Target, a peptidase C39-like domain-containing protein from Erysipelotrichales: MARVLNSYLFPGTSIPSADEPGYHVQTLSPDDHTQDASDTFSRRCVQNIDDGYPVFAAVDLNALYPALAHANHMVIVIGYEKNKDQITSYYIIDPYPPVQDEVHRGLKQFTAQELVRAILVNEEPAYIW

Starting antibody Fv, numbered sequentially along each chain: VH: QVHLEESGGGLVKPGGSLRLSCVASGFDPNYEGDSWIRQAPGKGLEWLSYISRDGYTISNADSMKGRFTISRDNARSSLYLQVHSLRVEDTAVYYCARASKDEDNTQLTFAHWGQGTLVTVSS VL: QSALTQPPSASGTPGQRVTISCSGSSSNVGGDSVHWYQQLPGTAPKLLIYSNSKRPSGVPDRFSGSRSGTSASLAISGLRSEDEADYYCAAYDFSQNLWVFGTGTKVTVL

Modelled complex:
């Protein structure tokens, strides 16, 4: 996904280094410290969203919606709420029609802990930023 | 075939506490998680809490937060509900129910139920 | 908290068709899937219909379900005395993040 996005937004860039402009892929491992992963994700979400770009997160579907089975799922992080420099919650768009409704469509709000945990417990934890 | 057996119910005074247990046996290849669901005498079903099979995801009904805690011990194939500050209106049969994935999609349903354990809260 | 609305009772004679409605909202019944549970007197609930219209193994094809908009329906064709039970619909509410059961319908076989 990052290569396709970058080909439209930043011609000539496939997968940049972390300091370069363009979309990046962050994979995570079971060895990652949860608070460090959360802090890095938070900083990157603030940077992207403040610059007008969403973050794409791979999450475990069951971790967001207990009525649904474990599955590798994608959500689009489009906003956040802060309290004293800490993100307390994220706003996401979930493109999966079964979780949408007529009032909110795909817009959902999850706590920072809920979303980061949903990334970490996924089969292949990753996000595109 | 999955079998669920609840225990730990009984007569308790208001303000008391109980720990309900559910022991599971048998195999369901589509097993995803477990819930506690209760039914007051002559009333309908009320979902209380859910825990995923790995224990990492917990979801509670808002009305039960702070008084009811779901947990599991996978080594013992057991599900628990700790209930505190019991009130007369908590009098109910408490069921454990096992959630199974639909074969064709991601939907979970409570495909397996125990026979329930009665909690009576009376002075 | 909120329950899906069902009629409190329904009745028929053996061989008739009985239909039970279940009314919800766009965030639950209108989302994707409604499930139905049968509770025979003195017993635990049993899954009867899942994912709107599917039957588990062992459930006869005279039980059928459907969903349209924010409403769902359970039909029992060829009503039998053993169908006398309470019937509950259920759905997950994706706005409130909780499972919601219907108010229940007592089916009586006359």
């Amino acid at each position: 996904m990052a290569r396709v996005l970058n080909s439209y937004l930043f011609p000539g860039t496939s997968i940049p280094s972390a300091d370069e402009p363009g979309y990046h892929v962050q994979t995570l491992s079971p060895d990652d410290h949860t608070q460090d992963a959360s802090d890095t994700f938070s900083r990157r979400c603030v940077q992207n969203i403040d610059d007008g770009y969403p973050v794409f997160a791979a999450v475990d579907l069951n971790a967001l919606y207990p009525a649904l089975a474990h599955a590798n799922h994608m959500v689009i992080v489009i906003g956040y709420e802060k309290n004293k420099d800490q993100i307390t919650s994220y706003y996401i768009i979930d493109p999966y029609p079964p979780v949408q409704d007529e009032v909110h469509r795909g817009l959902k709000q999850f706590t920072a802990q809920e979303l980061v945990r949903a990334i970490l417990v996924n089969e292949e934890p990753a996000y595109i930023w | 075939q999955v079998h669920l057996e609840e225990s730990g119910g009984g007569l308790v005074k208001p303000g008391g506490s109980l720990r309900l247990s559910c022991v599971a046996s048998g195999f369901d290849p589509n097993y995803e998680g477990d819930s506690w669901i209760r039914q007051a005498p002559g009333k309908g079903l009320e979902w209380l809490s859910y825990i995923s099979r790995d224990g990492y995801t917990i979801s509670n009904a808002d009305s039960m937060k702070g008084r009811f805690t779901i947990s599991r011990d996978n080594a013992r194939s057991s599900l628990y509900l700790q209930v505190h500050s019991l009130r007369v209106e908590d009098t109910a049969v408490y069921y454990c129910a096992r959630a199974s994935k639909d074969e064709d999609n991601t939907q979970l349903t409570f495909a397996h139920w125990g026979q329930g354990t009665l909690v009576t809260v009376s002075s | 908290q909120s329950a899906l609305t069902q009629p409190p009772s329904a009745s028929g004679t053996p061989g008739q068709r009985v239909t039970i409605s279940c009314s919800g909202s766009s965030s639950n019944v209108g989302g994707d899937s409604v499930h139905w549970y049968q509770q025979l007197p003195g017993t635990a609930p049993k899954l009867l219909i899942y994912s709107n219209s599917k039957r588990p193994s062992g459930v006869p094809d005279r039980f059928s379900g459907s969903r349209s908009g924010t409403s769902a329906s359970l039909a029992i064709s060829g009503l039998r005395s053993e169908d006398e039970a309470d019937y509950y619909c259920a759905a997950y509410d994706f706005s409130q993040n909780l499972w919601v059961f219907g108010t229940g319908t007592k089916v009586t076989v006359l």

All structures and binding outcomes below were predicted computationally, and none was measured.

## Trial 1

Heavy T57D/light S95T was predicted to cause a large loss in binding. In the starting design, the first template, heavy T57 packed against target A63 and light S95 hydrogen-bonded to target D101. The variant gave no reliable pose. An aspartate near target D60 may have been repelled, but neither mutation was tested alone.

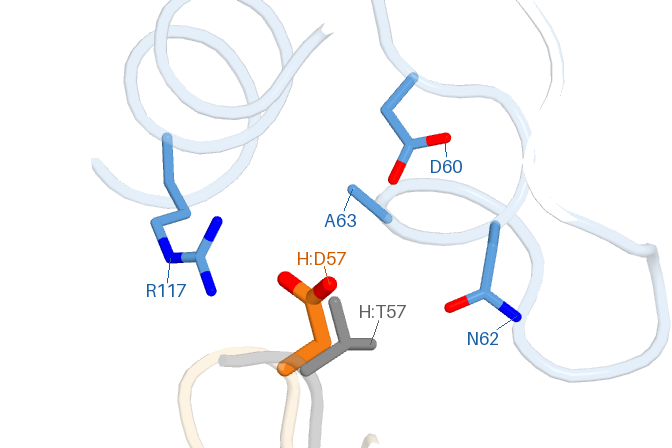
Heavy T57D near target D60, N62, A63 and R117, with the old side chain gray, the new one orange and target residues blue. The close-ups each come from a single predicted structure, whose polar contacts are dashed; some don't hold up in repeat predictions, and the text doesn't count them.

## Trial 2

The affinity of heavy T106L/light G31I/light Y92W was estimated to exceed the template's. Heavy L106 gave up threonine's hydrogen bond to target Y96, kept its contact with L61 and its backbone bond to A69, and added packing on A69. Light I31 lay against target V99, Q100 and D101, whereas glycine had only grazed P98. Light W92 still covered target P66 and A67. Added nonpolar surface plausibly outweighed contacts lost at light S26 and F94. This variant became the template.

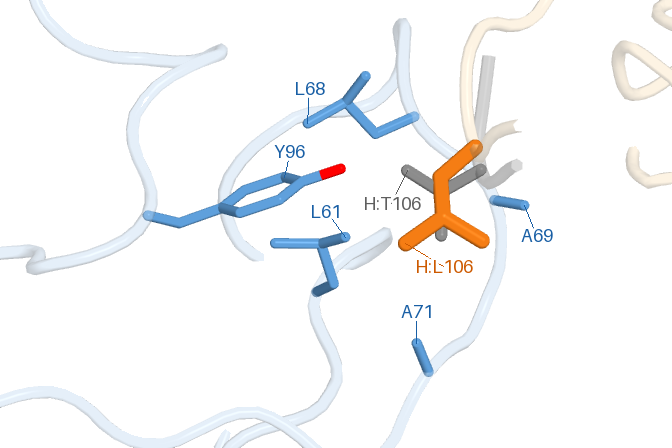
Heavy T106L beside target L61, A69 and Y96.

## Trial 3

Heavy T57V/heavy L108V/light W99L destabilized the modeled complex. Both valines kept their predecessors' contacts, but light L99 lost tryptophan's packing on target A67. The smaller side chains may have left the surface around A67 less well filled.

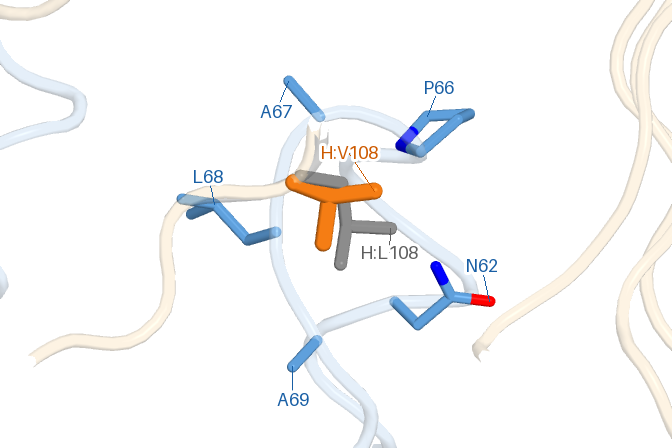
Heavy L108V beside target A67, L68 and A69.

## Trial 4

Heavy Y56F/L108M was predicted to be strongly unfavorable. Heavy Y56 had rested on target V121, while heavy L108 packed along target A67–A69 and formed a backbone hydrogen bond with A67. Although both mutations were conservative, no dependable pose emerged to explain the result.

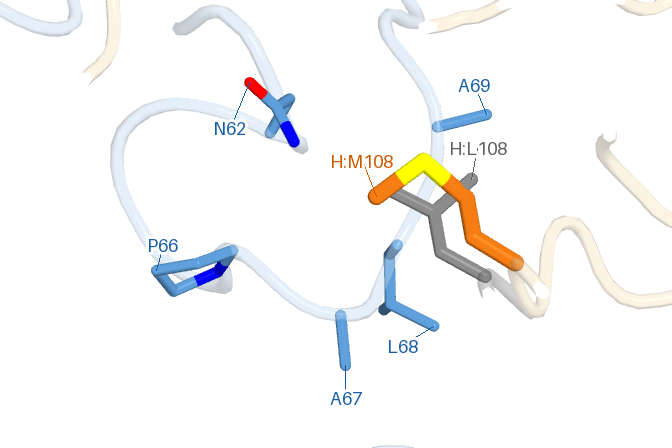
Heavy L108M near target A67, L68 and A69.

## Trial 5

For heavy L106K/light S26Y, the computed verdict was a large loss. Heavy L106 had packed on target L61 and A69, and light S26 had only brushed target D101 and V103. The variant could not be placed with confidence. Lysine's charge may have suited the nonpolar L61–A69 patch poorly.

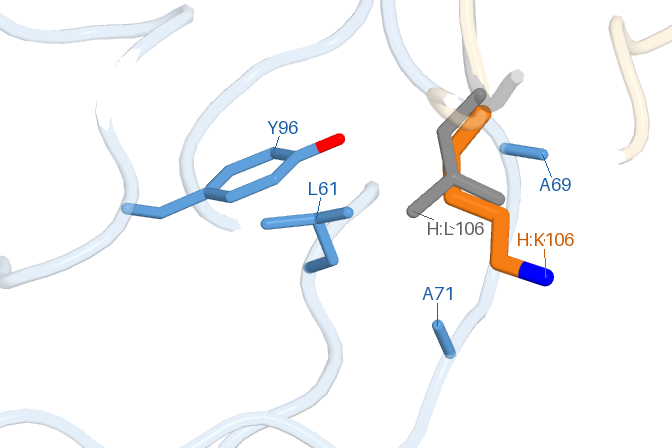
Heavy L106K near target L61, A69 and Y96.

## Trial 6

Heavy L106F/light I31L had a lower estimated affinity than the template. Heavy F106 retained leucine's contacts and also reached target A71, while light L31 touched the same residues as isoleucine. These contacts did not explain the decline.

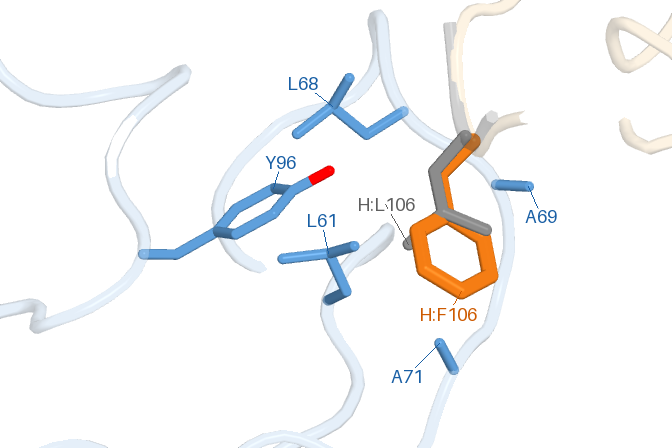
Heavy L106F beside target L61, A69 and A71.

## Trial 7

When heavy S52N/heavy T57E/light S26T was modeled, the complex was severely destabilized. Both serines had been marginal to the interface, whereas heavy T57 had packed on target A63. No credible pose was found. As in trial 1, an acid near target D60 was a possible, unproven cause.

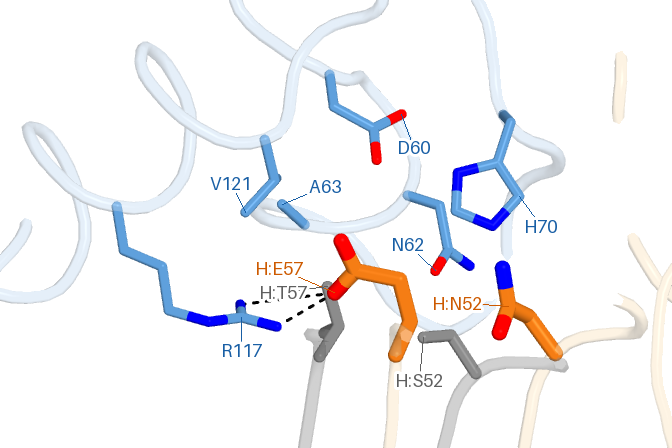
Heavy T57E and S52N near target D60, N62, A63 and H70.

## Trial 8

Heavy Y56K/S59D was unfavorable for predicted binding. Heavy K56 only skimmed target V121, where tyrosine had packed, and heavy D59 stayed against target P66. Heavy Y50 also lost its hold on target N62 and P66. New contacts with target H70 and Y96 apparently did not compensate.

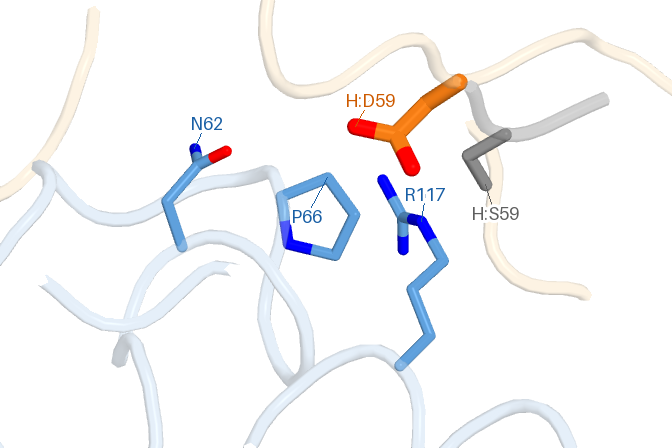
Heavy S59D near target N62, P66 and R117.

## Trial 9

Heavy Y56H/S59N/L108I produced a large predicted loss. The original residues had packed on target V121, P66 and A67–A69, respectively. Disturbing these nonpolar contacts together may have been too costly, but the pose was too uncertain to tell.

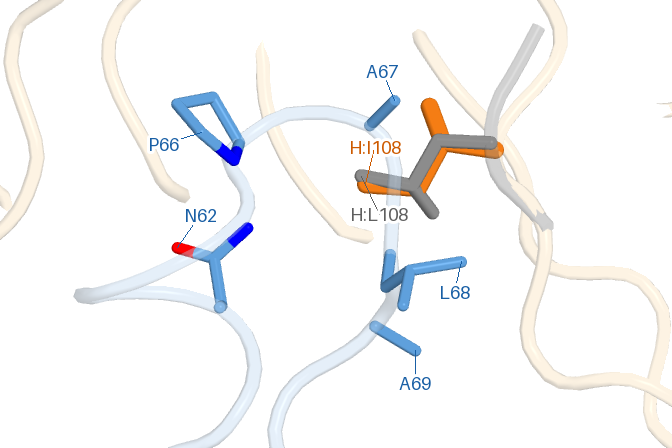
Heavy L108I near target P66, A67, L68 and A69.

## Trial 10

The estimated affinity of heavy L106F/light S27N fell far below the template's. Heavy F106 again added target A71 to leucine's contacts, and light N27, like serine, barely reached target D101. Nothing in these contacts accounted for so large a drop.

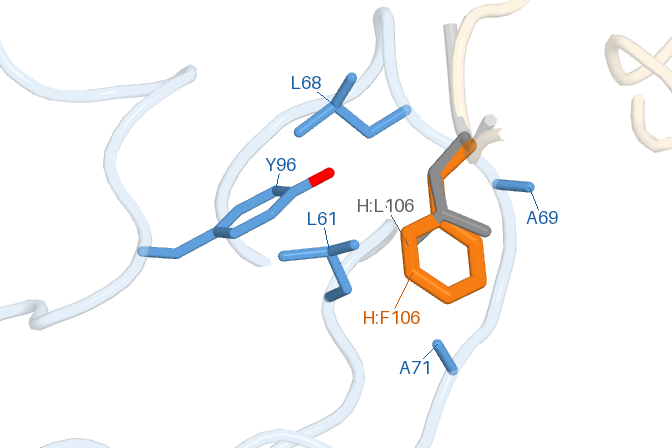
Heavy L106F beside target L61, A69, A71 and Y96.

## Trial 11

Heavy Y50L/heavy S52V/light F94M greatly destabilized the modeled complex, leaving no trustworthy pose. Heavy Y50 had hydrogen-bonded to target N62 and packed on N62 and P66, heavy S52 had been peripheral, and light F94 had lain against target Y65 and V99. Removing both rings and the tyrosine hydroxyl probably weakened these anchors.

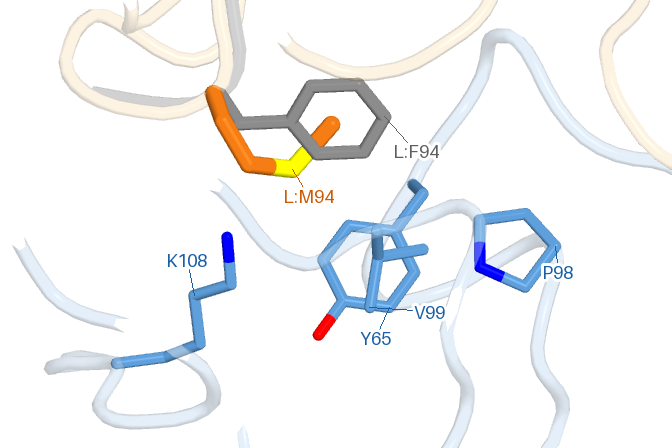
Light F94M, overlaid on the template's pose, near target Y65 and V99.

## Trial 12

Heavy Y50D/heavy L106R/light S26D was computed to be highly unfavorable, and its pose was unresolved. Light S26 had contributed little contact, but the heavy mutations put charges where tyrosine had met target N62 and P66 and leucine had met L61 and A69. Burying charge against these uncharged residues would likely be costly.

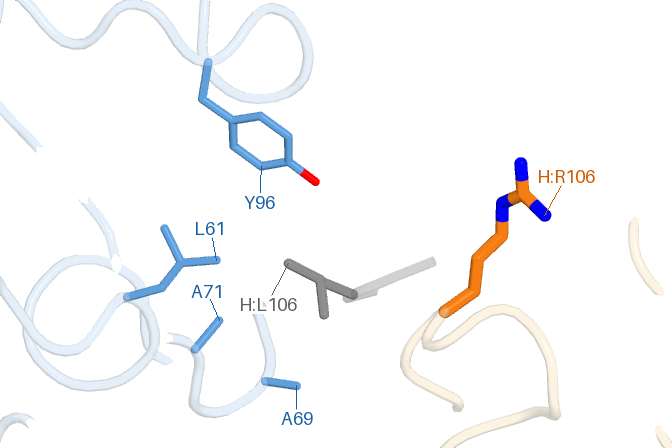
Heavy L106R, overlaid on the template's pose, near target L61, A69 and Y96.

## Trial 13

The predicted verdict on heavy Y50Q/Y56L/L106Y was neutral. Heavy Q50 exchanged tyrosine's contacts for a hydrogen bond to the backbone of target P66. Heavy L56 still packed on target V121 and made a backbone hydrogen bond to R117, while heavy Y106 extended to target A71. Heavy T57 traded target A63 for a hydrogen bond to R117. Gains and losses seemed to balance, and the template was retained.

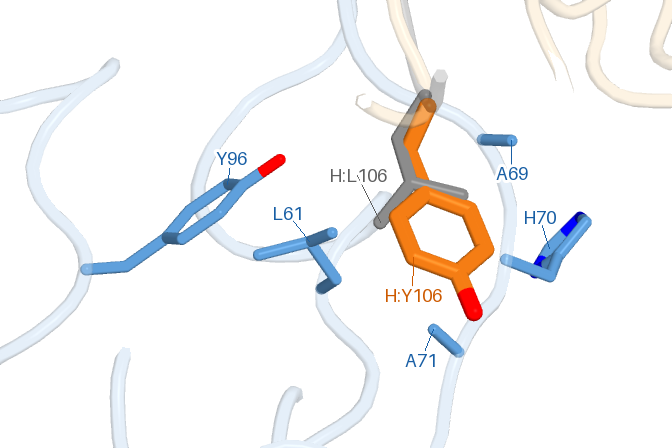
Heavy L106Y beside target L61, A69 and A71.

## Trial 14

Heavy R53D/A99L had a higher estimated affinity than the template. Heavy R53 had scarcely touched target H70, whereas D53 hydrogen-bonded to it, a pairing well suited to a carboxylate and a histidine. Heavy position 99 made no persistent target contact before or after. The new bond was a plausible source of the gain, though an indirect effect of L99 was not excluded. Both mutations entered the template.

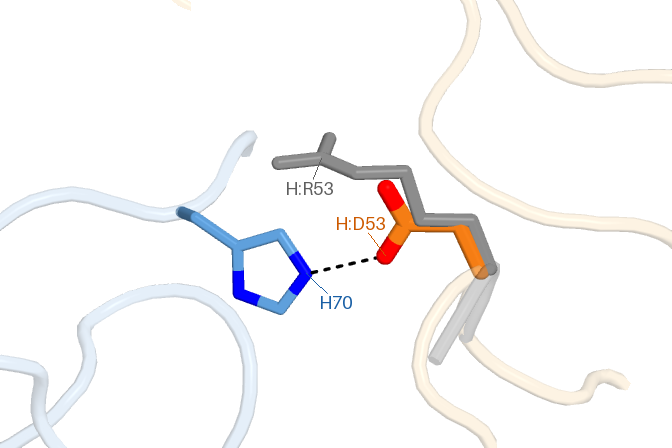
Heavy R53D beside target H70.

## Trial 15

With heavy Y50A/heavy S52F/light S26G, the modeled complex was destabilized. Heavy A50 lost contact with the target, and heavy F52 moved in against target N62 and P66, apparently an incomplete substitute without tyrosine's hydrogen bond. Heavy Y56 also left target V121, while light G26 remained peripheral.

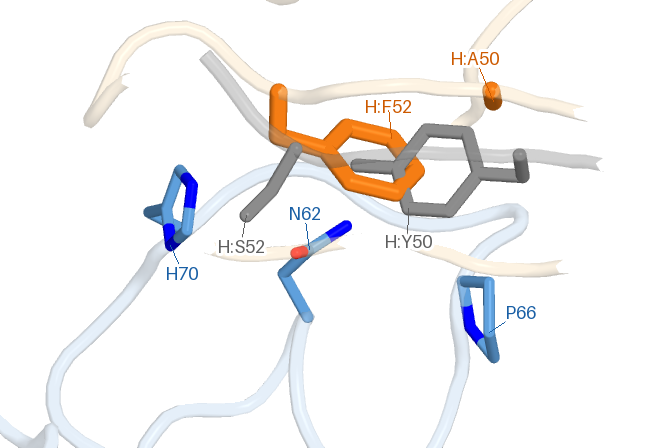
Heavy S52F and Y50A near target N62, P66 and H70.

## Trial 16

Heavy D54T/heavy L106F/light F94W was predicted to be unfavorable. Heavy T54 removed a like-charge pairing with target D60, heavy F106 spread from target A69 onto L61, A71 and Y96, and light W94 added target L68. However, light I31 lost its packing on target Q100 and D101, suggesting that the larger rings gained contact at another loop's expense.

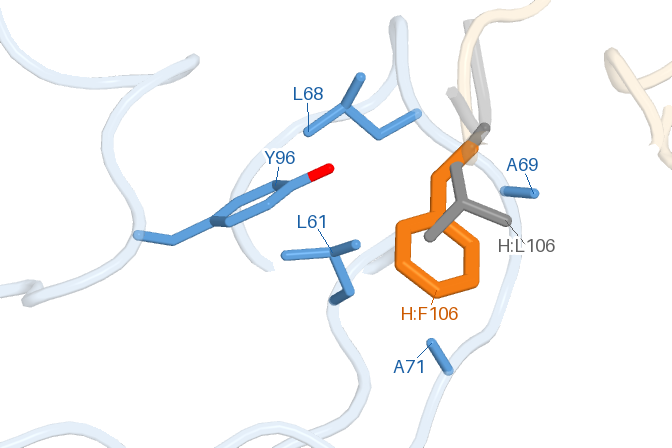
Heavy L106F among target L61, A69, A71 and Y96.

## Trial 17

Heavy D104E/light D32G/light L98A gave a predicted gain and was carried forward. None of these positions held a lasting target contact in either the template or the variant, so contacts did not explain the result. An effect on loop shape or flexibility was possible.

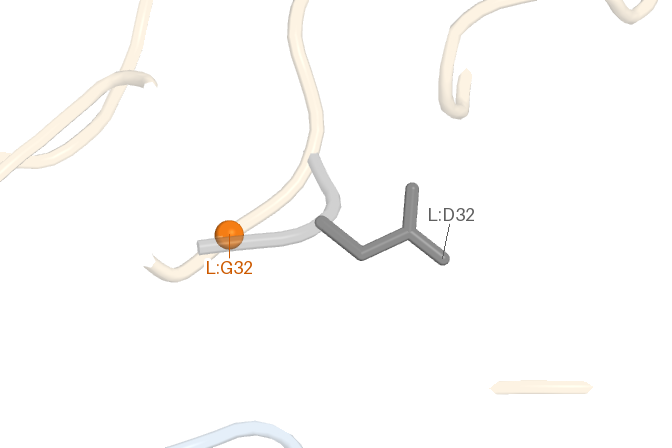
Light D32G, with no target residue close enough to be drawn.

## Final design

The trial 17 variant was the best overall, combining heavy R53D/A99L/D104E/T106L with light G31I/D32G/Y92W/L98A. Its predicted binding was far better than the starting design's, and its interface was modeled with moderate confidence.

Final sequence: VH: QVHLEESGGGLVKPGGSLRLSCVASGFDPNYEGDSWIRQAPGKGLEWLSYISDDGYTISNADSMKGRFTISRDNARSSLYLQVHSLRVEDTAVYYCARLSKDEENLQLTFAHWGQGTLVTVSS VL: QSALTQPPSASGTPGQRVTISCSGSSSNVGIGSVHWYQQLPGTAPKLLIYSNSKRPSGVPDRFSGSRSGTSASLAISGLRSEDEADYYCAAWDFSQNAWVFGTGTKVTVL

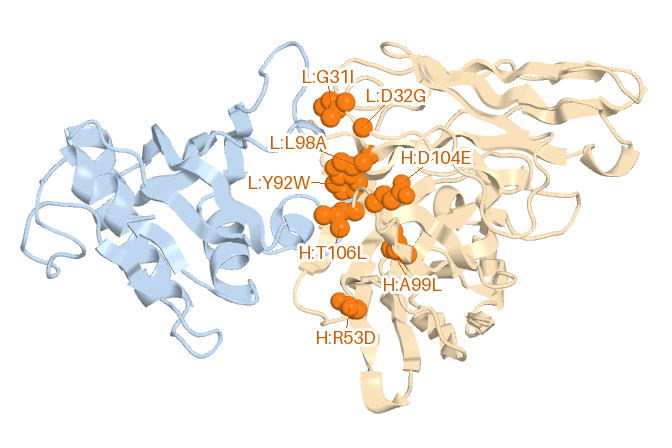
The final complex, with the target pale blue, the binder pale orange and side chains that differ from the start as orange spheres.

## What the predictions favored

The predictions favored nonpolar coverage of the target's Y65–A69 loop. Heavy L106 and L108 supplied aliphatic packing and backbone hydrogen bonds to A69 and A67, while light W92, F94 and W99 placed aromatic rings against Y65, P66 and A67. Hydrophobic light I31 extended the interface over target V99–D101.

Polar contacts bordered this core. Heavy Y50 hydrogen-bonded to target N62 while covering P66, and acidic heavy E32 and D53 bonded to the backbone of H70 and to H70, respectively. Small, uncharged heavy T57 and S59 fitted against target A63 and P66. Heavy Y56 packed on target V121, where leucine was also accommodated in a neutral variant.

The predictions disfavored variants with a charge at heavy 50, 56, 57, 59 or 106, a replacement for heavy L108, or a substitution at light F94 or W99. Aromatic rings at heavy 106 added contacts but never accompanied a gain. Because every trial combined mutations, these preferences remained inferences about the individual positions.